Tuning a nanobody against KdsC, swap by swap

A glutamate sits in a surface loop of KdsC, the bacterial 3-deoxy-D-manno-octulosonate 8-phosphate phosphatase. The starting nanobody gathered its CDR2 loop around that residue, with packing and hydrogen bonds alike. All structures and binding changes here were predicted by computer, not measured in the lab.

The target sequence: MASFHETVEIAKRLKMFLCDVDGVLTDGGIILDGIEGEYKRFDVQDGLGIAMIRQAGLIAGIITGRKSGVVKRRAEELKFDEICQGFFWKEEALEQLLDKHQLRESQIAYIGDDLLDIPVLRRVGLPIAVQNARPEVKASSLYTSSASGGHGAVREIVEWILQLRNQKQEILDHFTKSRE

The starting nanobody: DVQLVESGGGLVQAGGSLRLSCAASGFTFSKYRMYWGRQAPGKGREWVSGIFSRGDDTAYASSVKGRFTISRDNAKNTLYLQMNNLKPEDTALYYCVKAERVVLLDVPPDSGIAYWGQGTQVTVSS

Predicted starting complex, target first:
Amino acid sequence: MASFHETVEIAKRLKMFLCDVDGVLTDGGIILDGIEGEYKRFDVQDGLGIAMIRQAGLIAGIITGRKSGVVKRRAEELKFDEICQGFFWKEEALEQLLDKHQLRESQIAYIGDDLLDIPVLRRVGLPIAVQNARPEVKASSLYTSSASGGHGAVREIVEWILQLRNQKQEILDHFTKSRE
Amino acid sequence: DVQLVESGGGLVQAGGSLRLSCAASGFTFSKYRMYWGRQAPGKGREWVSGIFSRGDDTAYASSVKGRFTISRDNAKNTLYLQMNNLKPEDTALYYCVKAERVVLLDVPPDSGIAYWGQGTQVTVSS
Repeated sequence: MASFHETVEIAKRLKMFLCDVDGVLTDGGIILDGIEGEYKRFDVQDGLGIAMIRQAGLIAGIITGRKSGVVKRRAEELKFDEICQGFFWKEEALEQLLDKHQLRESQIAYIGDDLLDIPVLRRVGLPIAVQNARPEVKASSLYTSSASGGHGAVREIVEWILQLRNQKQEILDHFTKSRE
Repeated sequence: DVQLVESGGGLVQAGGSLRLSCAASGFTFSKYRMYWGRQAPGKGREWVSGIFSRGDDTAYASSVKGRFTISRDNAKNTLYLQMNNLKPEDTALYYCVKAERVVLLDVPPDSGIAYWGQGTQVTVSS
């Protein structure tokens, strides 16, 4: 297992925070009305979590195998810097992001829940699983959240990273100060 | 089948240098982190160095930092360890390691989900 000191050093190197959508930002449920309606439930507290990690200076992004209008709308609302939809082989999106931003694999945090996340998880500096993740995904991760996807997992993970970076109080102060 | 074949070991005087190689086959080498481990006589296996799949970052055990350099050539499916300023304490059987489970570069991979080569002997005389 990684030591606390080693985990702090990894967190301090991070430049990009990436997550899966279904099963991570959502609980994995997809509700279809049988026509064109598609519904997913997102956690509002995860939304502020994304704002917090961006305030800390990290590039925020999603990688998903599906193309979804509701995901696009949510990701734009939260100001994700990178919205990678339609990547069944998620490693292809990772390659593009590394090249685009001139980043090293060690500078990436990735949150996954299912087997198709494993090729990304085994390459990034900080691989993370949500509570509801498959056992193989948890075994490929350095941290597993206590909260489930769509139920605050991303917010928990952001706060954990910020604590490791000694940035949590600074970020909380930023969002809790009165505006003039 | 995963195969890892180490070479380049030998007998060397203290202060000398060796370069180890590991030929990898049976998997897509460029998509996996790779490691060097070692086992000194009478001791357990220990982590020496690790490298990310693109070769863009590395980590070293404190005992070898500054003296050893891990590298990889993904076009040749080969992992390397350049060992400089060798000490008698570096005497060990050196292993190329492919880990299935994701671990930090500076944490030894568990044997239960890792493939180890047969090793190459490095002996450093005073």

Numbering runs sequentially along each chain, not by an antibody scheme, and the glutamate is target E105. Every swap was made in the binder, and each mutant was built on and compared with the best design so far, called the reference.

F52V, in CDR2, was predicted to bind far more weakly. The phenylalanine had rested against target loop residues E105, S106 and G125. With valine, the nanobody could not be placed reliably, perhaps because so short a side chain could not cover that patch.

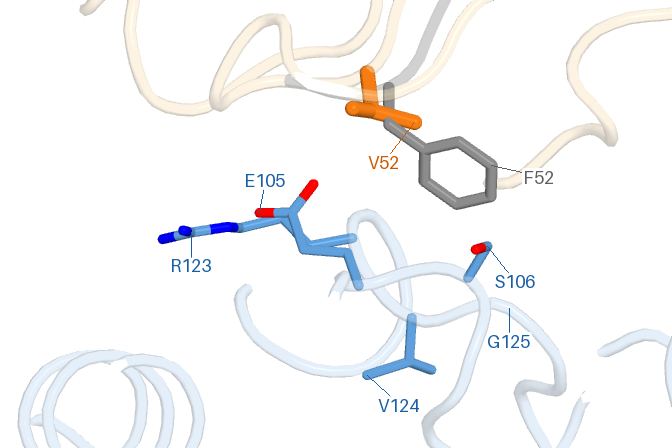
F52V beside target E105, S106 and G125, with the old side chain in gray, the new one in orange and target residues in blue. Each close-up shows one of several predicted models, with close polar atoms joined by dashes; the text follows the consensus of the predictions, so the two can differ.

F52I was also expected to reduce affinity sharply, and it gave no trustworthy structure. Isoleucine is larger than valine and very hydrophobic, so greasiness alone seemed a poor substitute for a flat ring against these target loops.

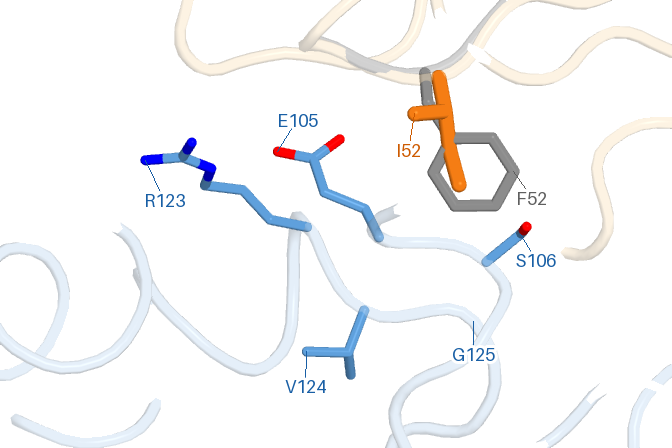
F52I with target E105, S106 and G125.

R54N, also in CDR2, was expected to make a much weaker binder. The arginine had formed salt bridges with E95 and D99 on a target helix and lain against target L98 and E105. The mutant's position was uncertain, but short, neutral asparagine presumably lacked the reach and charge for this acidic patch.

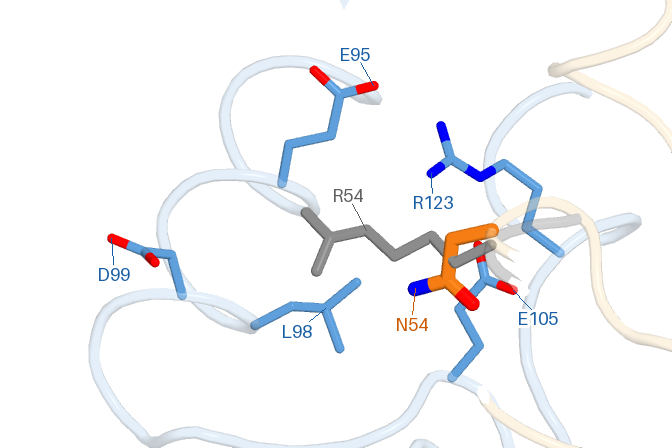
R54N near target E95, L98, D99 and E105.

With R54K and the CDR3 swap R101L together, the modelled interface deteriorated badly. Lysine kept a positive charge at position 54, while leucine replaced an arginine that had touched target A139. No dependable arrangement emerged, and the loss could not be assigned to either swap.

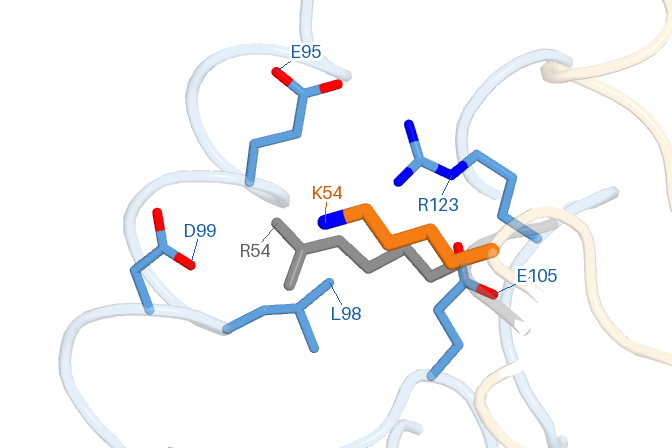
R54K near target E95, D99 and E105.

K31S, in CDR1, was expected to enhance affinity. The lysine's salt bridge to target E91 became a serine hydrogen bond, and the backbone at position 31 now bonded to target R122. The smaller residue may have let the loop settle closer. Binder D57 also gained contact with target R104, and binder L104 with target E6. This mutant became the reference.

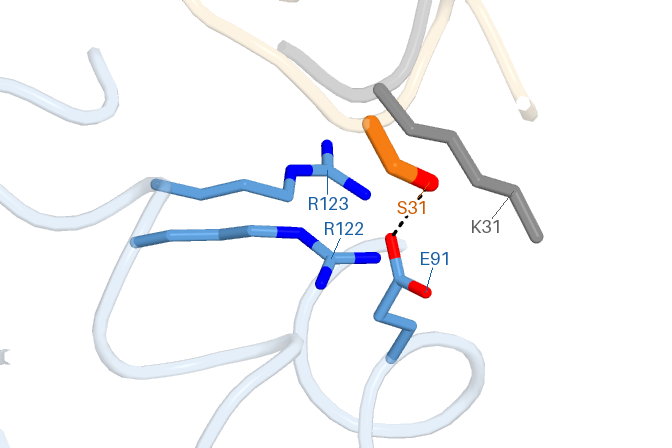
K31S with target E91, R122 and R123.

The pair S31K and R33H was predicted to bind much more weakly. The restored lysine regained its salt bridge to target E91 but gave up the backbone bond to target R122. Binder R33 had bonded to the backbone of target V124, whereas histidine bonded to that of target R122 and R123. Undoing K31S probably explained some of the loss, though the histidine's share was unclear.

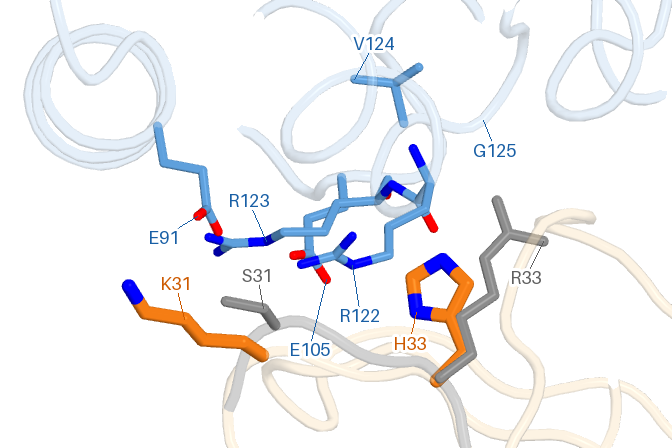
R33H and S31K among target E91, R122, R123 and V124.

With L105F, in CDR3, the modelled interface improved greatly. The leucine had made no lasting contact, and the phenylalanine hydrogen-bonded to target E6 through its backbone. Since the ring itself showed no packing with the target, it may have worked by reshaping the loop. In keeping with that, binder L104 left target A2 and I10 for S3. The reference now carried K31S and L105F.

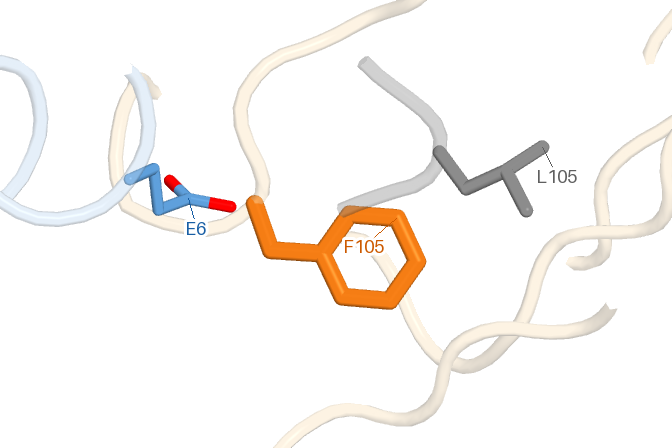
L105F beside target E6, with the old binder laid onto the new pose.

F52Y was expected to reduce affinity. Tyrosine covered the same target residues as phenylalanine, namely E105, S106, R123 and G125. Next door, however, binder S53 lost its side-chain hydrogen bonds to target E105 and R123, suggesting that the added hydroxyl disturbed CDR2 in this design.

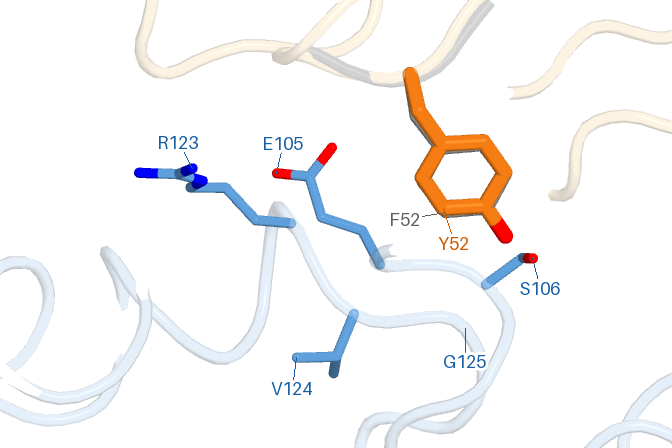
F52Y against target E105, S106, R123 and G125.

R101T left predicted affinity about where it was. In the reference, the arginine hydrogen-bonded to the backbone of target A139 and S141. Threonine instead nestled against target S140 and bonded to its backbone, so a small polar residue apparently served as well. The reference kept R101.

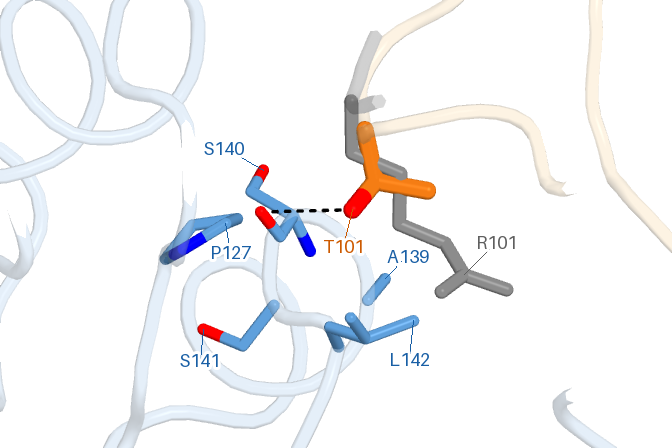
R101T near target A139, S140 and S141.

The CDR2 mutant S53N was expected to be a far weaker binder. The serine hydroxyl had linked target E105 and R123. Asparagine kept the backbone bond to E105 and leaned on R123, but the side-chain hydrogen bonds were gone. Its longer amide probably did not fit a space suited to a hydroxyl.

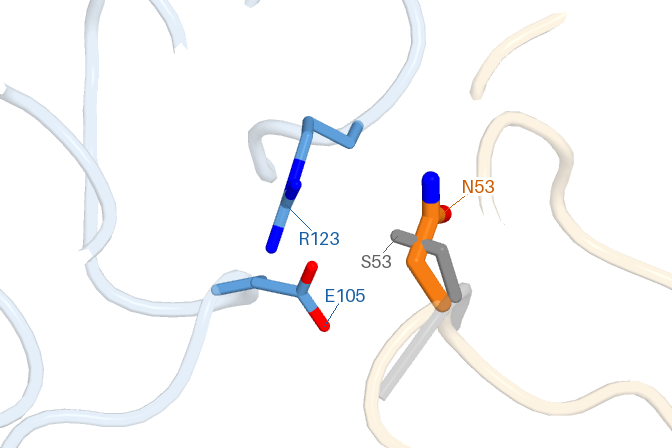
S53N with target E105 and R123.

For R33T, in CDR1, the modelled interface held roughly steady. The arginine had bonded to the backbone of target L121, R122 and V124, while threonine only grazed target R122 and R123. Those bonds looked important but seemed to be dispensable. The swap was not carried forward.

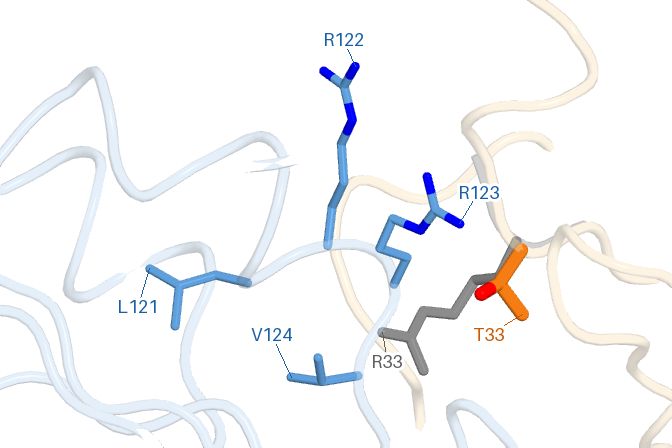
R33T beside target L121, R122, R123 and V124.

Combining F52Y with the CDR3 swap D106S gave a mutant predicted to bind more tightly. The binder's aspartate had sat near target E6, placing like charges together. Serine replaced that likely repulsion with a hydrogen bond to E6 and also bonded to the backbone of target S3. The tyrosine lay on target E105, S106 and G125. Because F52Y alone had set the same reference back, the gain pointed to D106S. Both swaps entered the new reference.

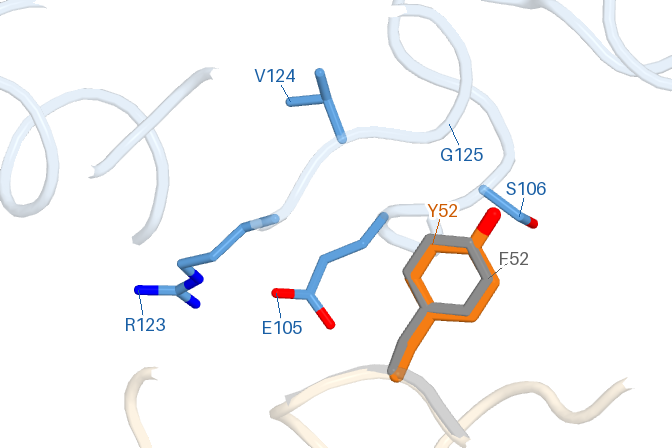
F52Y alongside target E105, S106 and G125.

Y32G, in CDR1, was expected to make little difference to affinity. The tyrosine had packed against target R122 and hydrogen-bonded to it, and glycine hardly reached it. New bonds from binder R54 and D57 to the target backbone may have compensated. The reference stayed as it was.

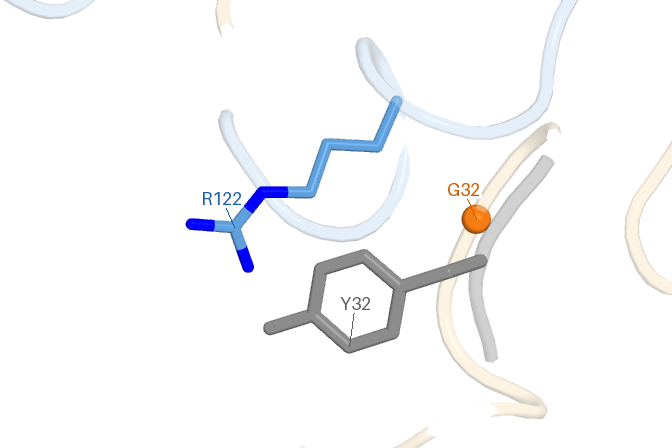
Y32G next to target R122.

When L104N and F105A were made together in CDR3, the modelled interface deteriorated severely. The leucine had pressed against target E6 and L142, whereas asparagine bonded to the backbone of target G125. Alanine lost the backbone bond that binder F105 had made to target E6, and binder S106 lost contacts with target A2, S3 and E6. The loop seemed to have slipped from the target's first helix, though either swap could have been responsible.

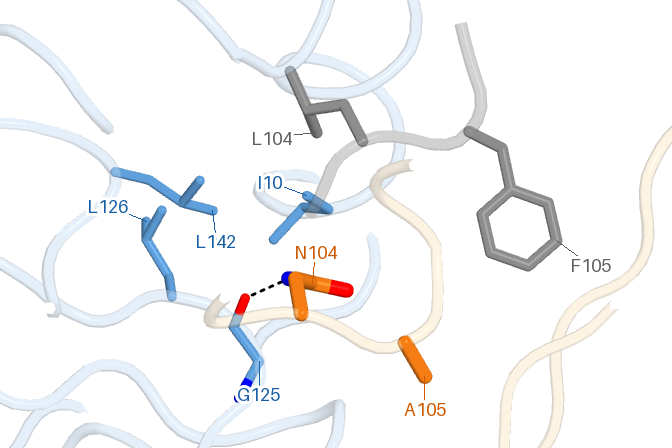
L104N and F105A near target I10, G125 and L142, with the old binder laid onto the new pose.

D56G, in CDR2, was predicted to bind about as tightly as the reference and was not kept. The aspartate had rested on target R104, close to the like charge of target E105. Glycine gave up most of the contact along with the repulsion, and the effects may have cancelled.

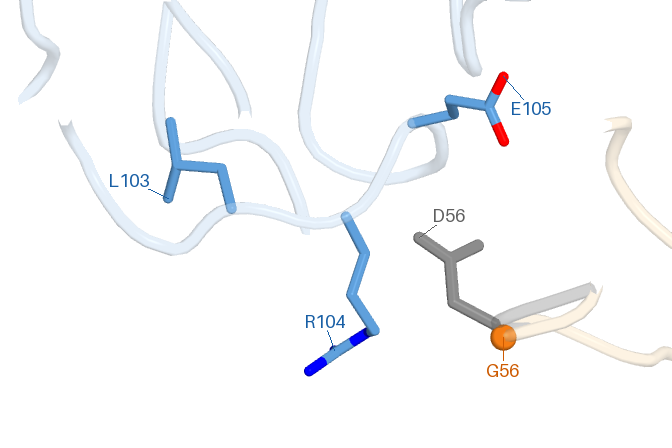
D56G with target L103, R104 and E105.

Y52V was expected to reduce affinity steeply. Where the ring had covered target E105, S106 and G125, valine merely brushed E105. Binder S53 lost its side-chain bonds to target E105 and R123, and binder R54 lost its backbone bond to E105. The ring therefore seemed to support its neighbours as well as provide its own packing.

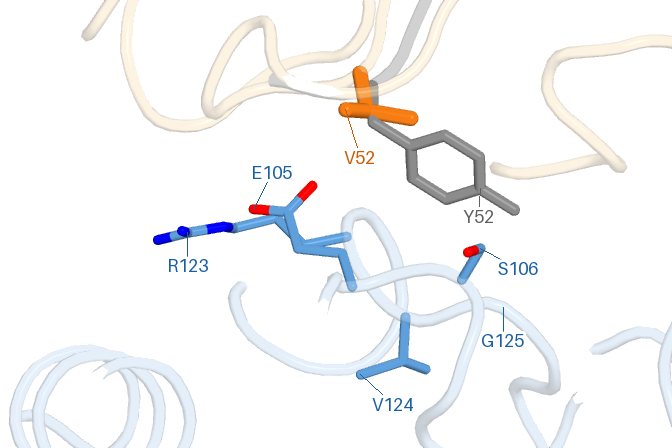
Y52V near target E105, S106, R123 and G125.

S111D, in CDR3, left the modelled interface essentially unchanged. Neither residue made lasting contact with the target, so the new charge probably had little to act on. The reference retained its serine.

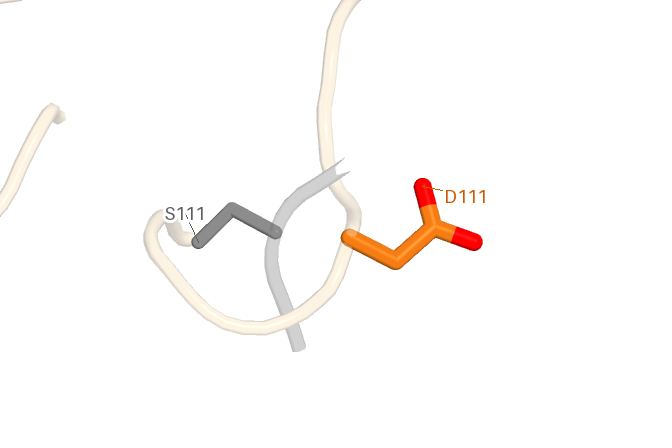
S111D, with no target residue close enough to be drawn.

The L104K mutant was expected to be a weaker binder. Lysine preserved the leucine's packing against target E6 and L142 and added hydrogen bonds to target S3 and T7, so the contacts did not explain the result. One possibility was the cost of partly burying a charge beside the hydrophobic L142.

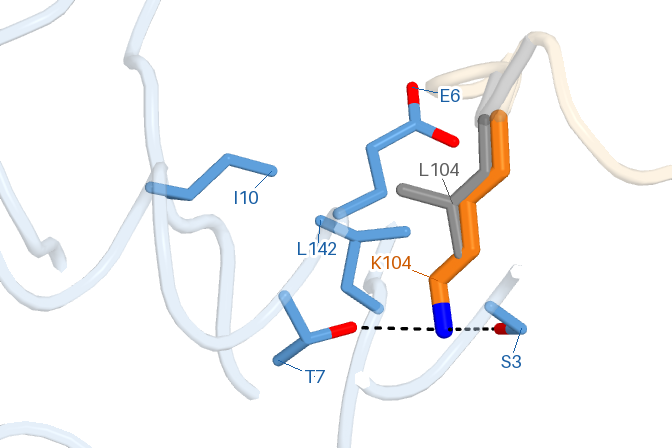
L104K among target S3, E6, T7 and L142.

The best design overall carried K31S, F52Y, L105F and D106S. It was predicted to bind far more tightly than the starting nanobody, with a confidently modelled interface.

Its sequence: DVQLVESGGGLVQAGGSLRLSCAASGFTFSSYRMYWGRQAPGKGREWVSGIYSRGDDTAYASSVKGRFTISRDNAKNTLYLQMNNLKPEDTALYYCVKAERVVLFSVPPDSGIAYWGQGTQVTVSS

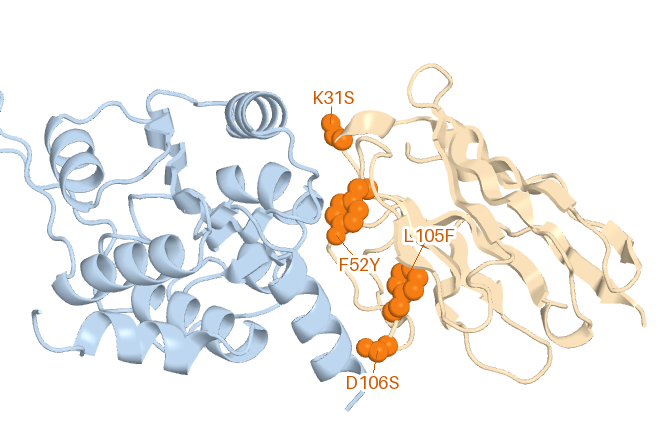
The whole final complex, with the target in pale blue, the binder in pale orange and side chains that differ from the start as orange spheres.

For this target, the predictions favored a CDR2 fitted closely around target E105. That meant an aromatic ring at binder position 52, where phenylalanine beat tyrosine in the direct comparison, and a small hydroxyl at 53 to link target E105 and R123. At 54, it meant an arginine reaching target E95 and D99. Valine or isoleucine at 52 and asparagine at 53 or 54 were the swaps to avoid.

In CDR3, the predictions favored leucine over lysine at binder position 104, against target L142, with phenylalanine at 105 and a neutral serine rather than an acid at 106, beside target E6. Replacing the hydrophobic pair at 104 and 105 together was costly. In CDR1, serine was preferred to lysine at 31. Binder positions 32, 33, 56, 101 and 111 each tolerated a very different residue, which made them the likeliest places to vary one at a time.